The target is the type II secretion system pilot lipoprotein GspS-beta, from Vibrionaceae.

Target sequence: MSYLTYRAMIISSRLPQKIGALTLVQAKSDANNISLIFTKNKFVDMDSLVEQVAIEFCDEDETRYLLERGISYRIITLDSSNKVDSLNFISLNTCINDE

Starting nanobody, numbered sequentially along its chain: QVQLVESGGGSVQPGGSLRLSCVVSGYTFSLSAMGWFRQVPGKGLEWVSGIKLDTGKTYYADSVKGRFTISQDNAKNTVYLQMNSLKPEDTAMYYCAANSEGGFFAFAYDYWGKGTQVTVSS

Every structure and every change in binding described here is computed, not measured.

Q: What does Y109->K in the binder's CDR3 do?

A: It is predicted to impair binding. Y109 makes a backbone hydrogen bond with target G20, whereas lysine only grazes G20 and Q52. A ring may hold this stretch of loop better than a flexible, charged chain. The starting design remains the current lead.

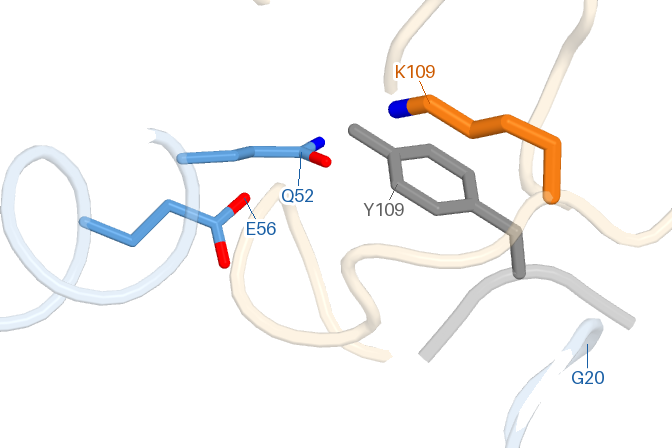
Y109->K beside target G20, Q52 and E56, with the old side chain gray, the new one orange and target residues blue. The close-ups each come from a single predicted structure, whose polar contacts are dashed; the text counts only contacts that most of the models share.

Q: What about N99->R, also in CDR3?

A: Predicted binding is improved. Asparagine has no lasting contact, but the longer, positive arginine forms a salt bridge with E56 on a target helix. That apparently outweighs the loss of contacts from binder Y109 and W112 to target G20. This variant becomes the current lead.

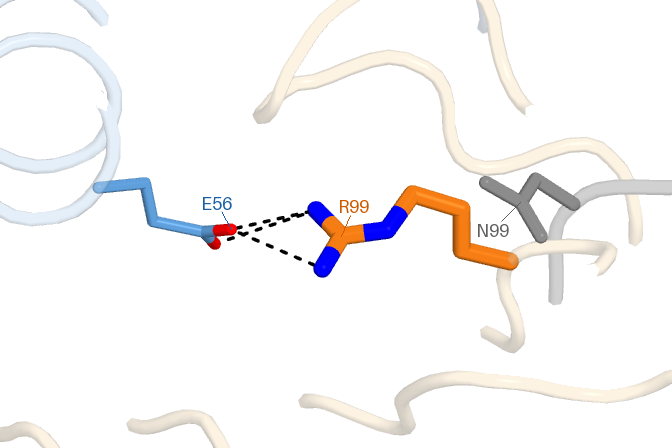
N99->R with target E56.

Q: How does K57->R in CDR2 fare together with A108->G in CDR3?

A: The modelled interface improves, and both mutations are kept. Arginine preserves lysine's salt bridge with target D59, while glycine gives up alanine's packing against target I19. Binder K52 also gains a salt bridge to target E56. Glycine may let the loop settle differently, but neither mutation can be credited alone.

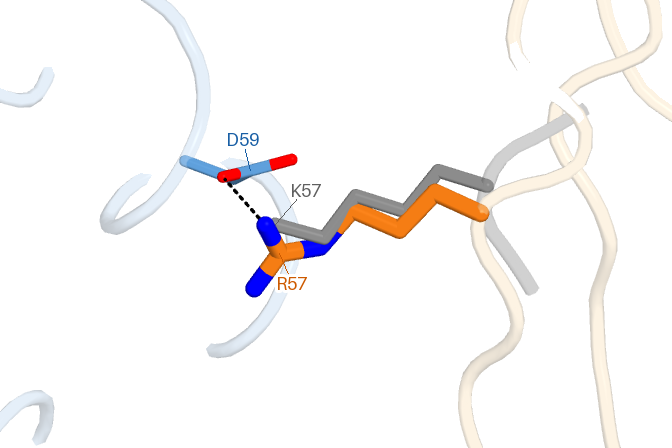
K57->R with target D59.

Q: What follows from F104->R and Y109->T in CDR3?

A: Predicted binding is greatly reduced, and the binder shifts. F104 rests against hydrophobic target I11 and L36, whereas arginine merely brushes R14 and Q17. Position 109 touches the target lightly with either residue. Losing the hydrophobic contact is a plausible cause, though the pair does not isolate it. The current lead stands.

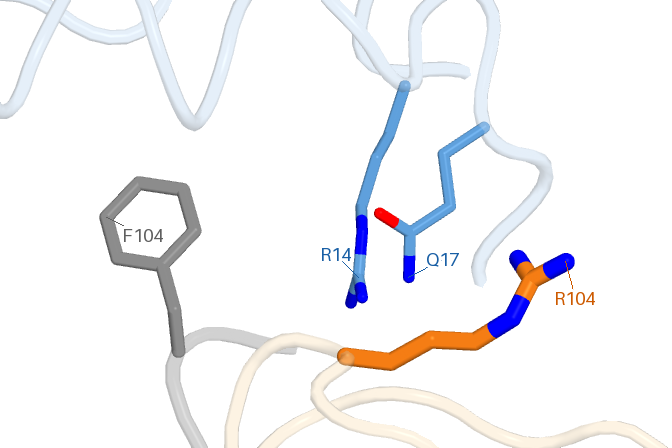
F104->R near target R14 and Q17, with the old binder laid onto the new pose.

Q: And F107->Y with G108->R, a little further along the loop?

A: The modelled interface deteriorates sharply, leaving no reliable placement for the binder. In the current lead, F107 sits among target L22, F38, V53 and I75. A hydroxyl may be costly in that nonpolar pocket, or arginine may crowd the neighbouring position. Neither is kept.

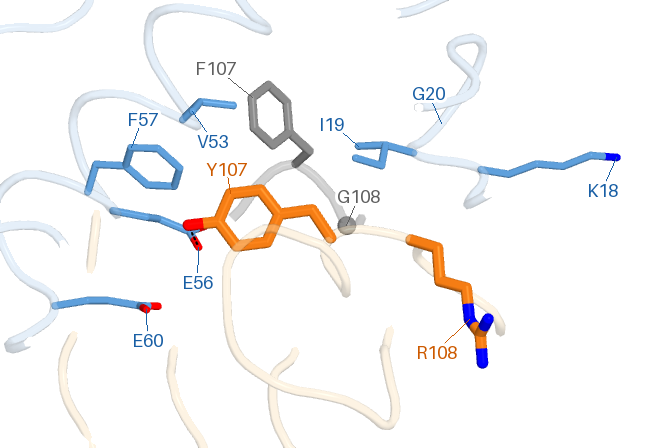
F107->Y and G108->R near target I19, G20, V53 and F57.

Q: What happens with the CDR3 pair A106->W and G108->I?

A: They are predicted to impair binding severely and are dropped. A106 nestles against target V53, E56 and F57, and its backbone hydrogen-bonds to Q52. Tryptophan lies against F57, E60 and T63 instead, while isoleucine meets Q17 and I19. The binder shifts and its framework loses contacts, suggesting the loop cannot fit this much bulk.

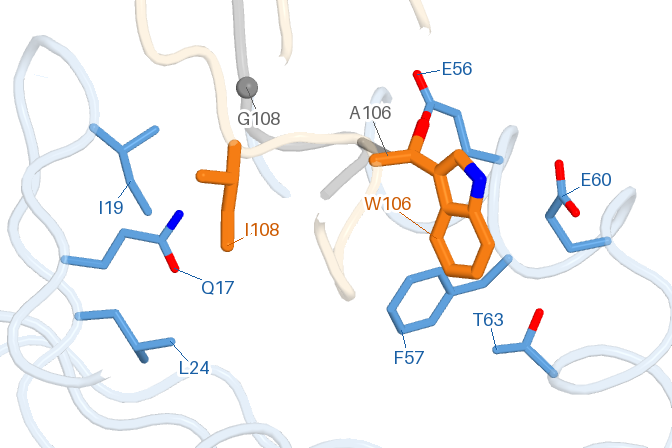
A106->W and G108->I among target Q17, I19, F57, E60 and T63.

Q: What does F104->N do by itself?

A: Predicted binding is reduced, so F104 stays. The small, polar asparagine loses the contacts with target I11 and L36 and finds no replacement. This single mutation supports the idea that the patch needs a hydrophobic partner.

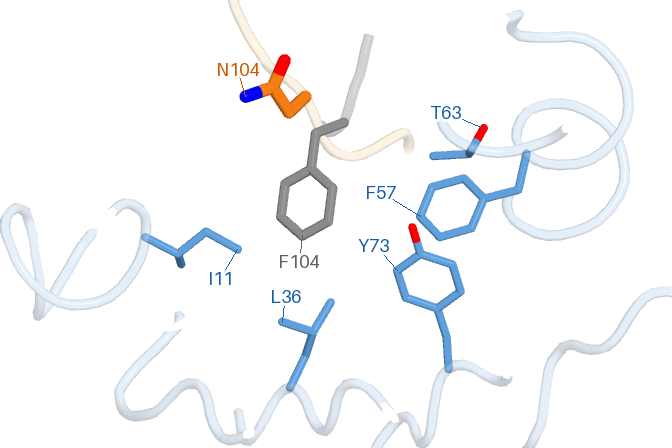
F104->N near target I11 and L36.

Q: How do K52->N in CDR2 and R99->V in CDR3 fare?

A: Predicted binding falls steeply, with no dependable bound arrangement. In the current lead, K52 pairs with target E56 and E60, and R99 with E56. Neutral replacements cannot form those salt bridges, which probably explains the result. Both positive residues stay.

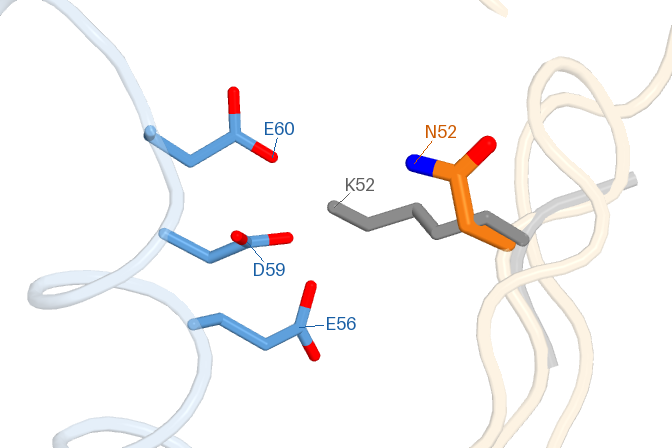
K52->N near target E56, D59 and E60, with the variant laid onto the earlier design's pose.

Q: What is the effect of F107->L?

A: The modelled interface deteriorates, and leucine is not adopted. It still touches target F38 and V53 and picks up I19, but no longer reaches L22 or I75. Being hydrophobic seems insufficient here, as the side chain apparently also needs to fill the pocket.

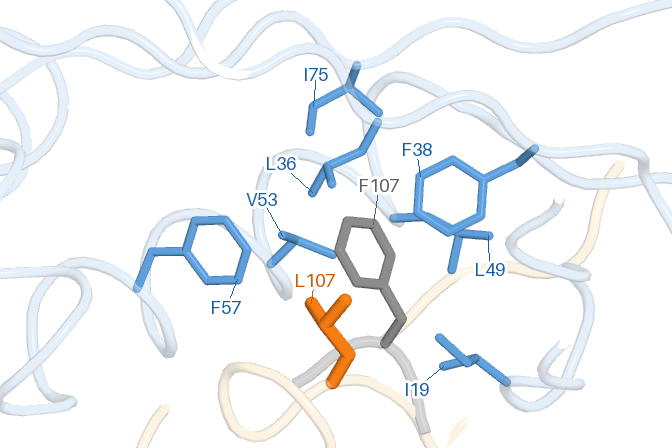
F107->L among target I19, F38, V53 and I75.

Q: What comes of Y59->F in CDR2 with A106->G in CDR3?

A: This pair is predicted to impair binding and is set aside. Phenylalanine still lies against target I55 and D59 but lacks the hydroxyl that hydrogen-bonds to D59. Glycine keeps the backbone bond to target Q52 but loses alanine's fit against V53, E56 and F57. Either loss could contribute.

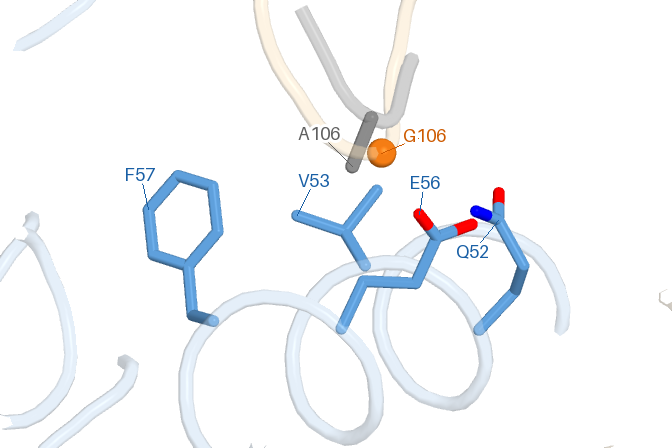
A106->G beside target Q52, V53, E56 and F57.

Q: And G103->S in CDR3?

A: Predicted binding is essentially unchanged. Glycine only skims target E60, and serine finds no stable partner, so this position seems to contribute little directly. The current lead keeps glycine.

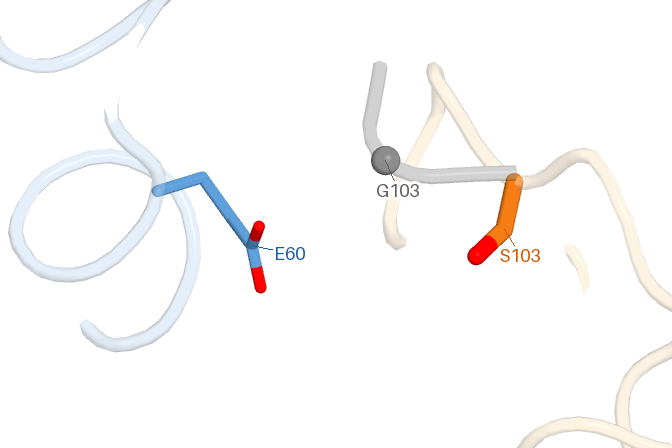
G103->S near target E60.

Q: What results from F104->P with G108->A?

A: The modelled interface deteriorates greatly, and neither is retained. Proline holds on to target I11 but loses L36, while alanine regains contact with I19. The backbone bond from binder A106 to target Q52 disappears, as does the salt bridge from binder K52 to target E56. Proline's rigidity may distort the loop, though alanine could share the blame.

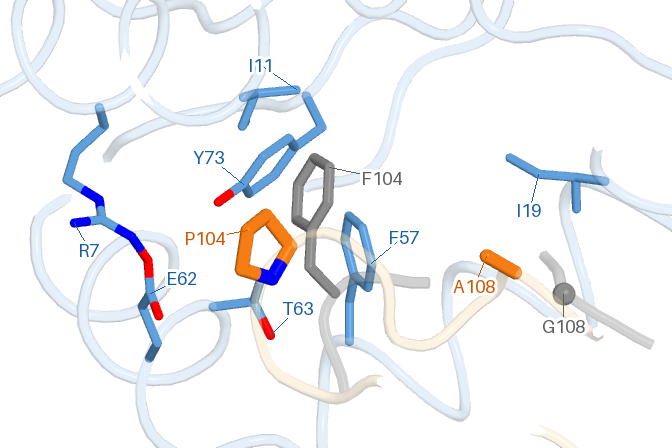
F104->P and G108->A near target I11 and I19.

Q: What does R57->Y in CDR2 do?

A: It is predicted to impair binding strongly. Arginine's salt bridge with target D59 is lost, and tyrosine makes no lasting contact. Binder K52 also lets go of target E56. Positive charge appears important opposite this acidic surface, and R57 stays.

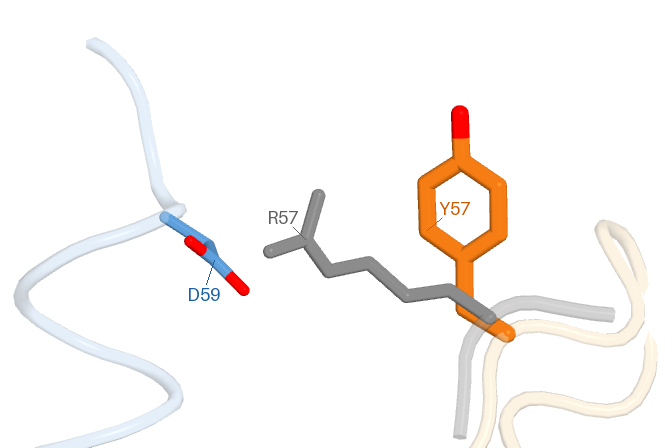
R57->Y with target D59.

Q: How do F107->W and Y109->W fare together?

A: They are predicted to improve binding, and this variant becomes the current lead. W107 keeps the contacts with target L22, F38, V53 and I75 and adds L49, consistent with a larger ring filling the pocket better. Where Y109 made only glancing contact, W109 leans against target Q52 and hydrogen-bonds to it. The gain cannot be divided between them.

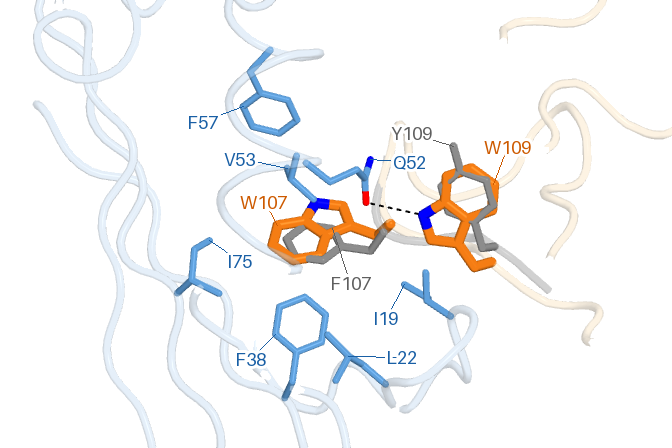
F107->W and Y109->W among target L22, F38, Q52, V53 and I75.

Q: What about R57->Y combined with F105->R in CDR3?

A: Predicted binding is reduced, so the current lead stands. The salt bridge to target D59 is lost again. F105, which by now lies against target E56, F57, E60 and T63, gives way to an arginine that finds no partner despite the nearby acids. R57->Y was harmful alone earlier and may account for the decline.

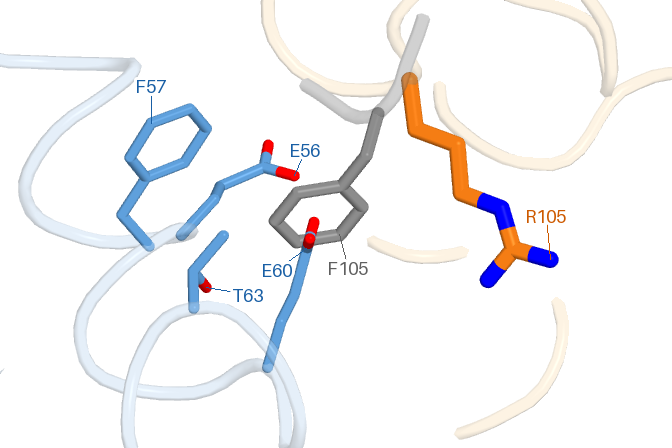
F105->R near target E56, F57, E60 and T63.

Q: What does F105->S do alone?

A: Predicted binding stays about the same, and F105 is retained. Serine loses the ring's contacts with target E56, F57, E60 and T63, so the contacts do not explain the outcome. A residue can evidently touch a broad surface without being essential.

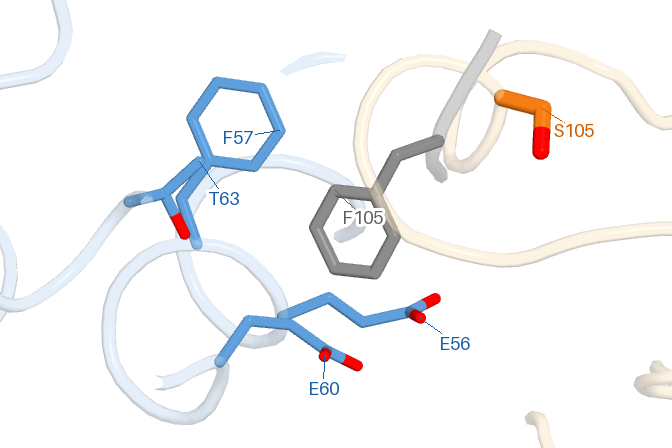
F105->S near target E56, F57, E60 and T63.

Q: And R57->Y with G108->R?

A: The modelled interface deteriorates markedly, and both are discarded. Tyrosine touches target D59 but cannot form a salt bridge. R108 meets target I19 yet brings its positive charge close to R14, where repulsion is likely. Binder L45 also loses its backbone bond with target F43.

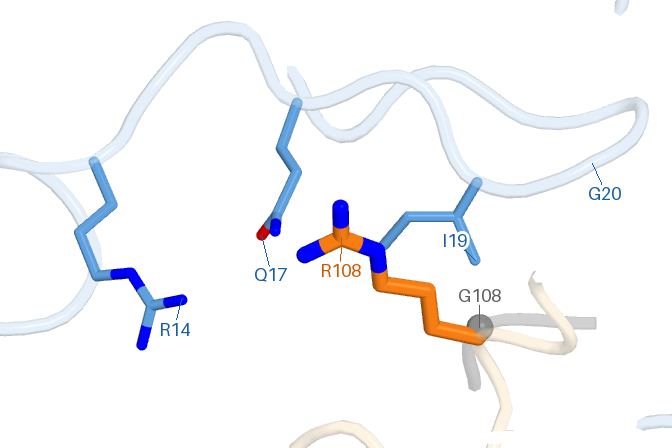
G108->R near target R14, Q17, I19 and G20.

Q: What happens with R99->F and W109->Y?

A: Predicted binding is greatly reduced, and no trustworthy complex emerges. Phenylalanine cannot reproduce R99's salt bridge to target E56, and tyrosine replaces the ring that bonds to Q52. Earlier leads tolerated Y109, which makes the lost charge the likelier cause. The current lead is unchanged.

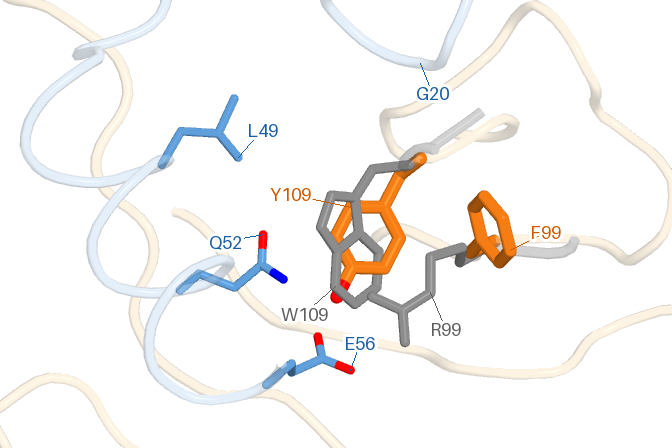
W109->Y and R99->F near target Q52 and E56, with the variant laid onto the earlier design's pose.

Q: What is the effect of Y59->W with F104->V?

A: They are predicted to impair binding heavily, leaving the binder's position uncertain, and are not kept. In the current lead, Y59 lies along target I55, E56 and D59, hydrogen-bonding to D59, while F104 spans I11, I19, L24 and L36. Tryptophan may fit the helix poorly, and valine may be too short for the hydrophobic patch.

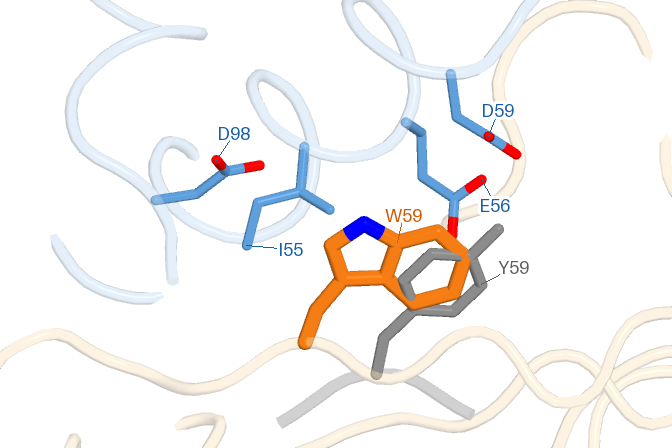
Y59->W near target I55, E56, D59 and D98.

The best design carries K57->R, N99->R, F107->W, A108->G and Y109->W, and its predicted binding is far better than the starting nanobody's.

Final sequence: QVQLVESGGGSVQPGGSLRLSCVVSGYTFSLSAMGWFRQVPGKGLEWVSGIKLDTGRTYYADSVKGRFTISQDNAKNTVYLQMNSLKPEDTAMYYCAARSEGGFFAWGWDYWGKGTQVTVSS

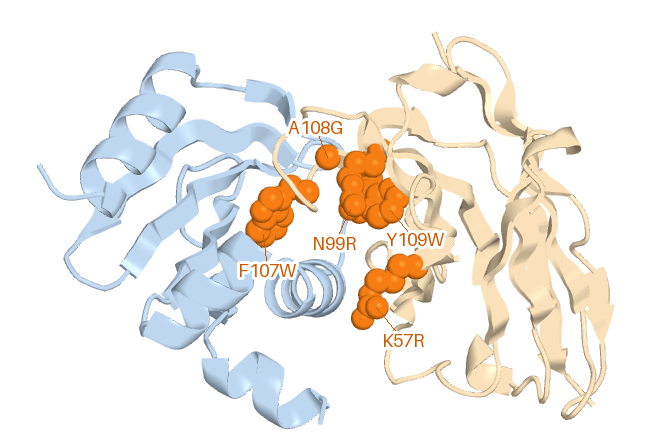
The final complex, with the target pale blue, the binder pale orange and side chains that differ from the start as orange spheres.

Against this target, the predictions favor positive side chains at binder positions 52, 57 and 99, facing the target's acidic E56, D59 and E60. They also favor large, hydrophobic rings in CDR3: tryptophan at 107 in the pocket of target L22, F38, L49, V53 and I75, and phenylalanine at 104 against I11, I19, L24 and L36.

From mutations tested in pairs, the predictions lean toward binder Y59 bonding to target D59, W109 bonding to target Q52, and small residues at 106 and 108, namely alanine and glycine. Framework L45 and W47 add backbone bonds to target F43, D45 and S48, but are untested. Binder positions 103 and 105 both tolerate serine.

The predictions argue against removing the positive charges, putting smaller or polar residues at 104 or 107, adding bulk at 106 and 108, or placing arginine near target R14.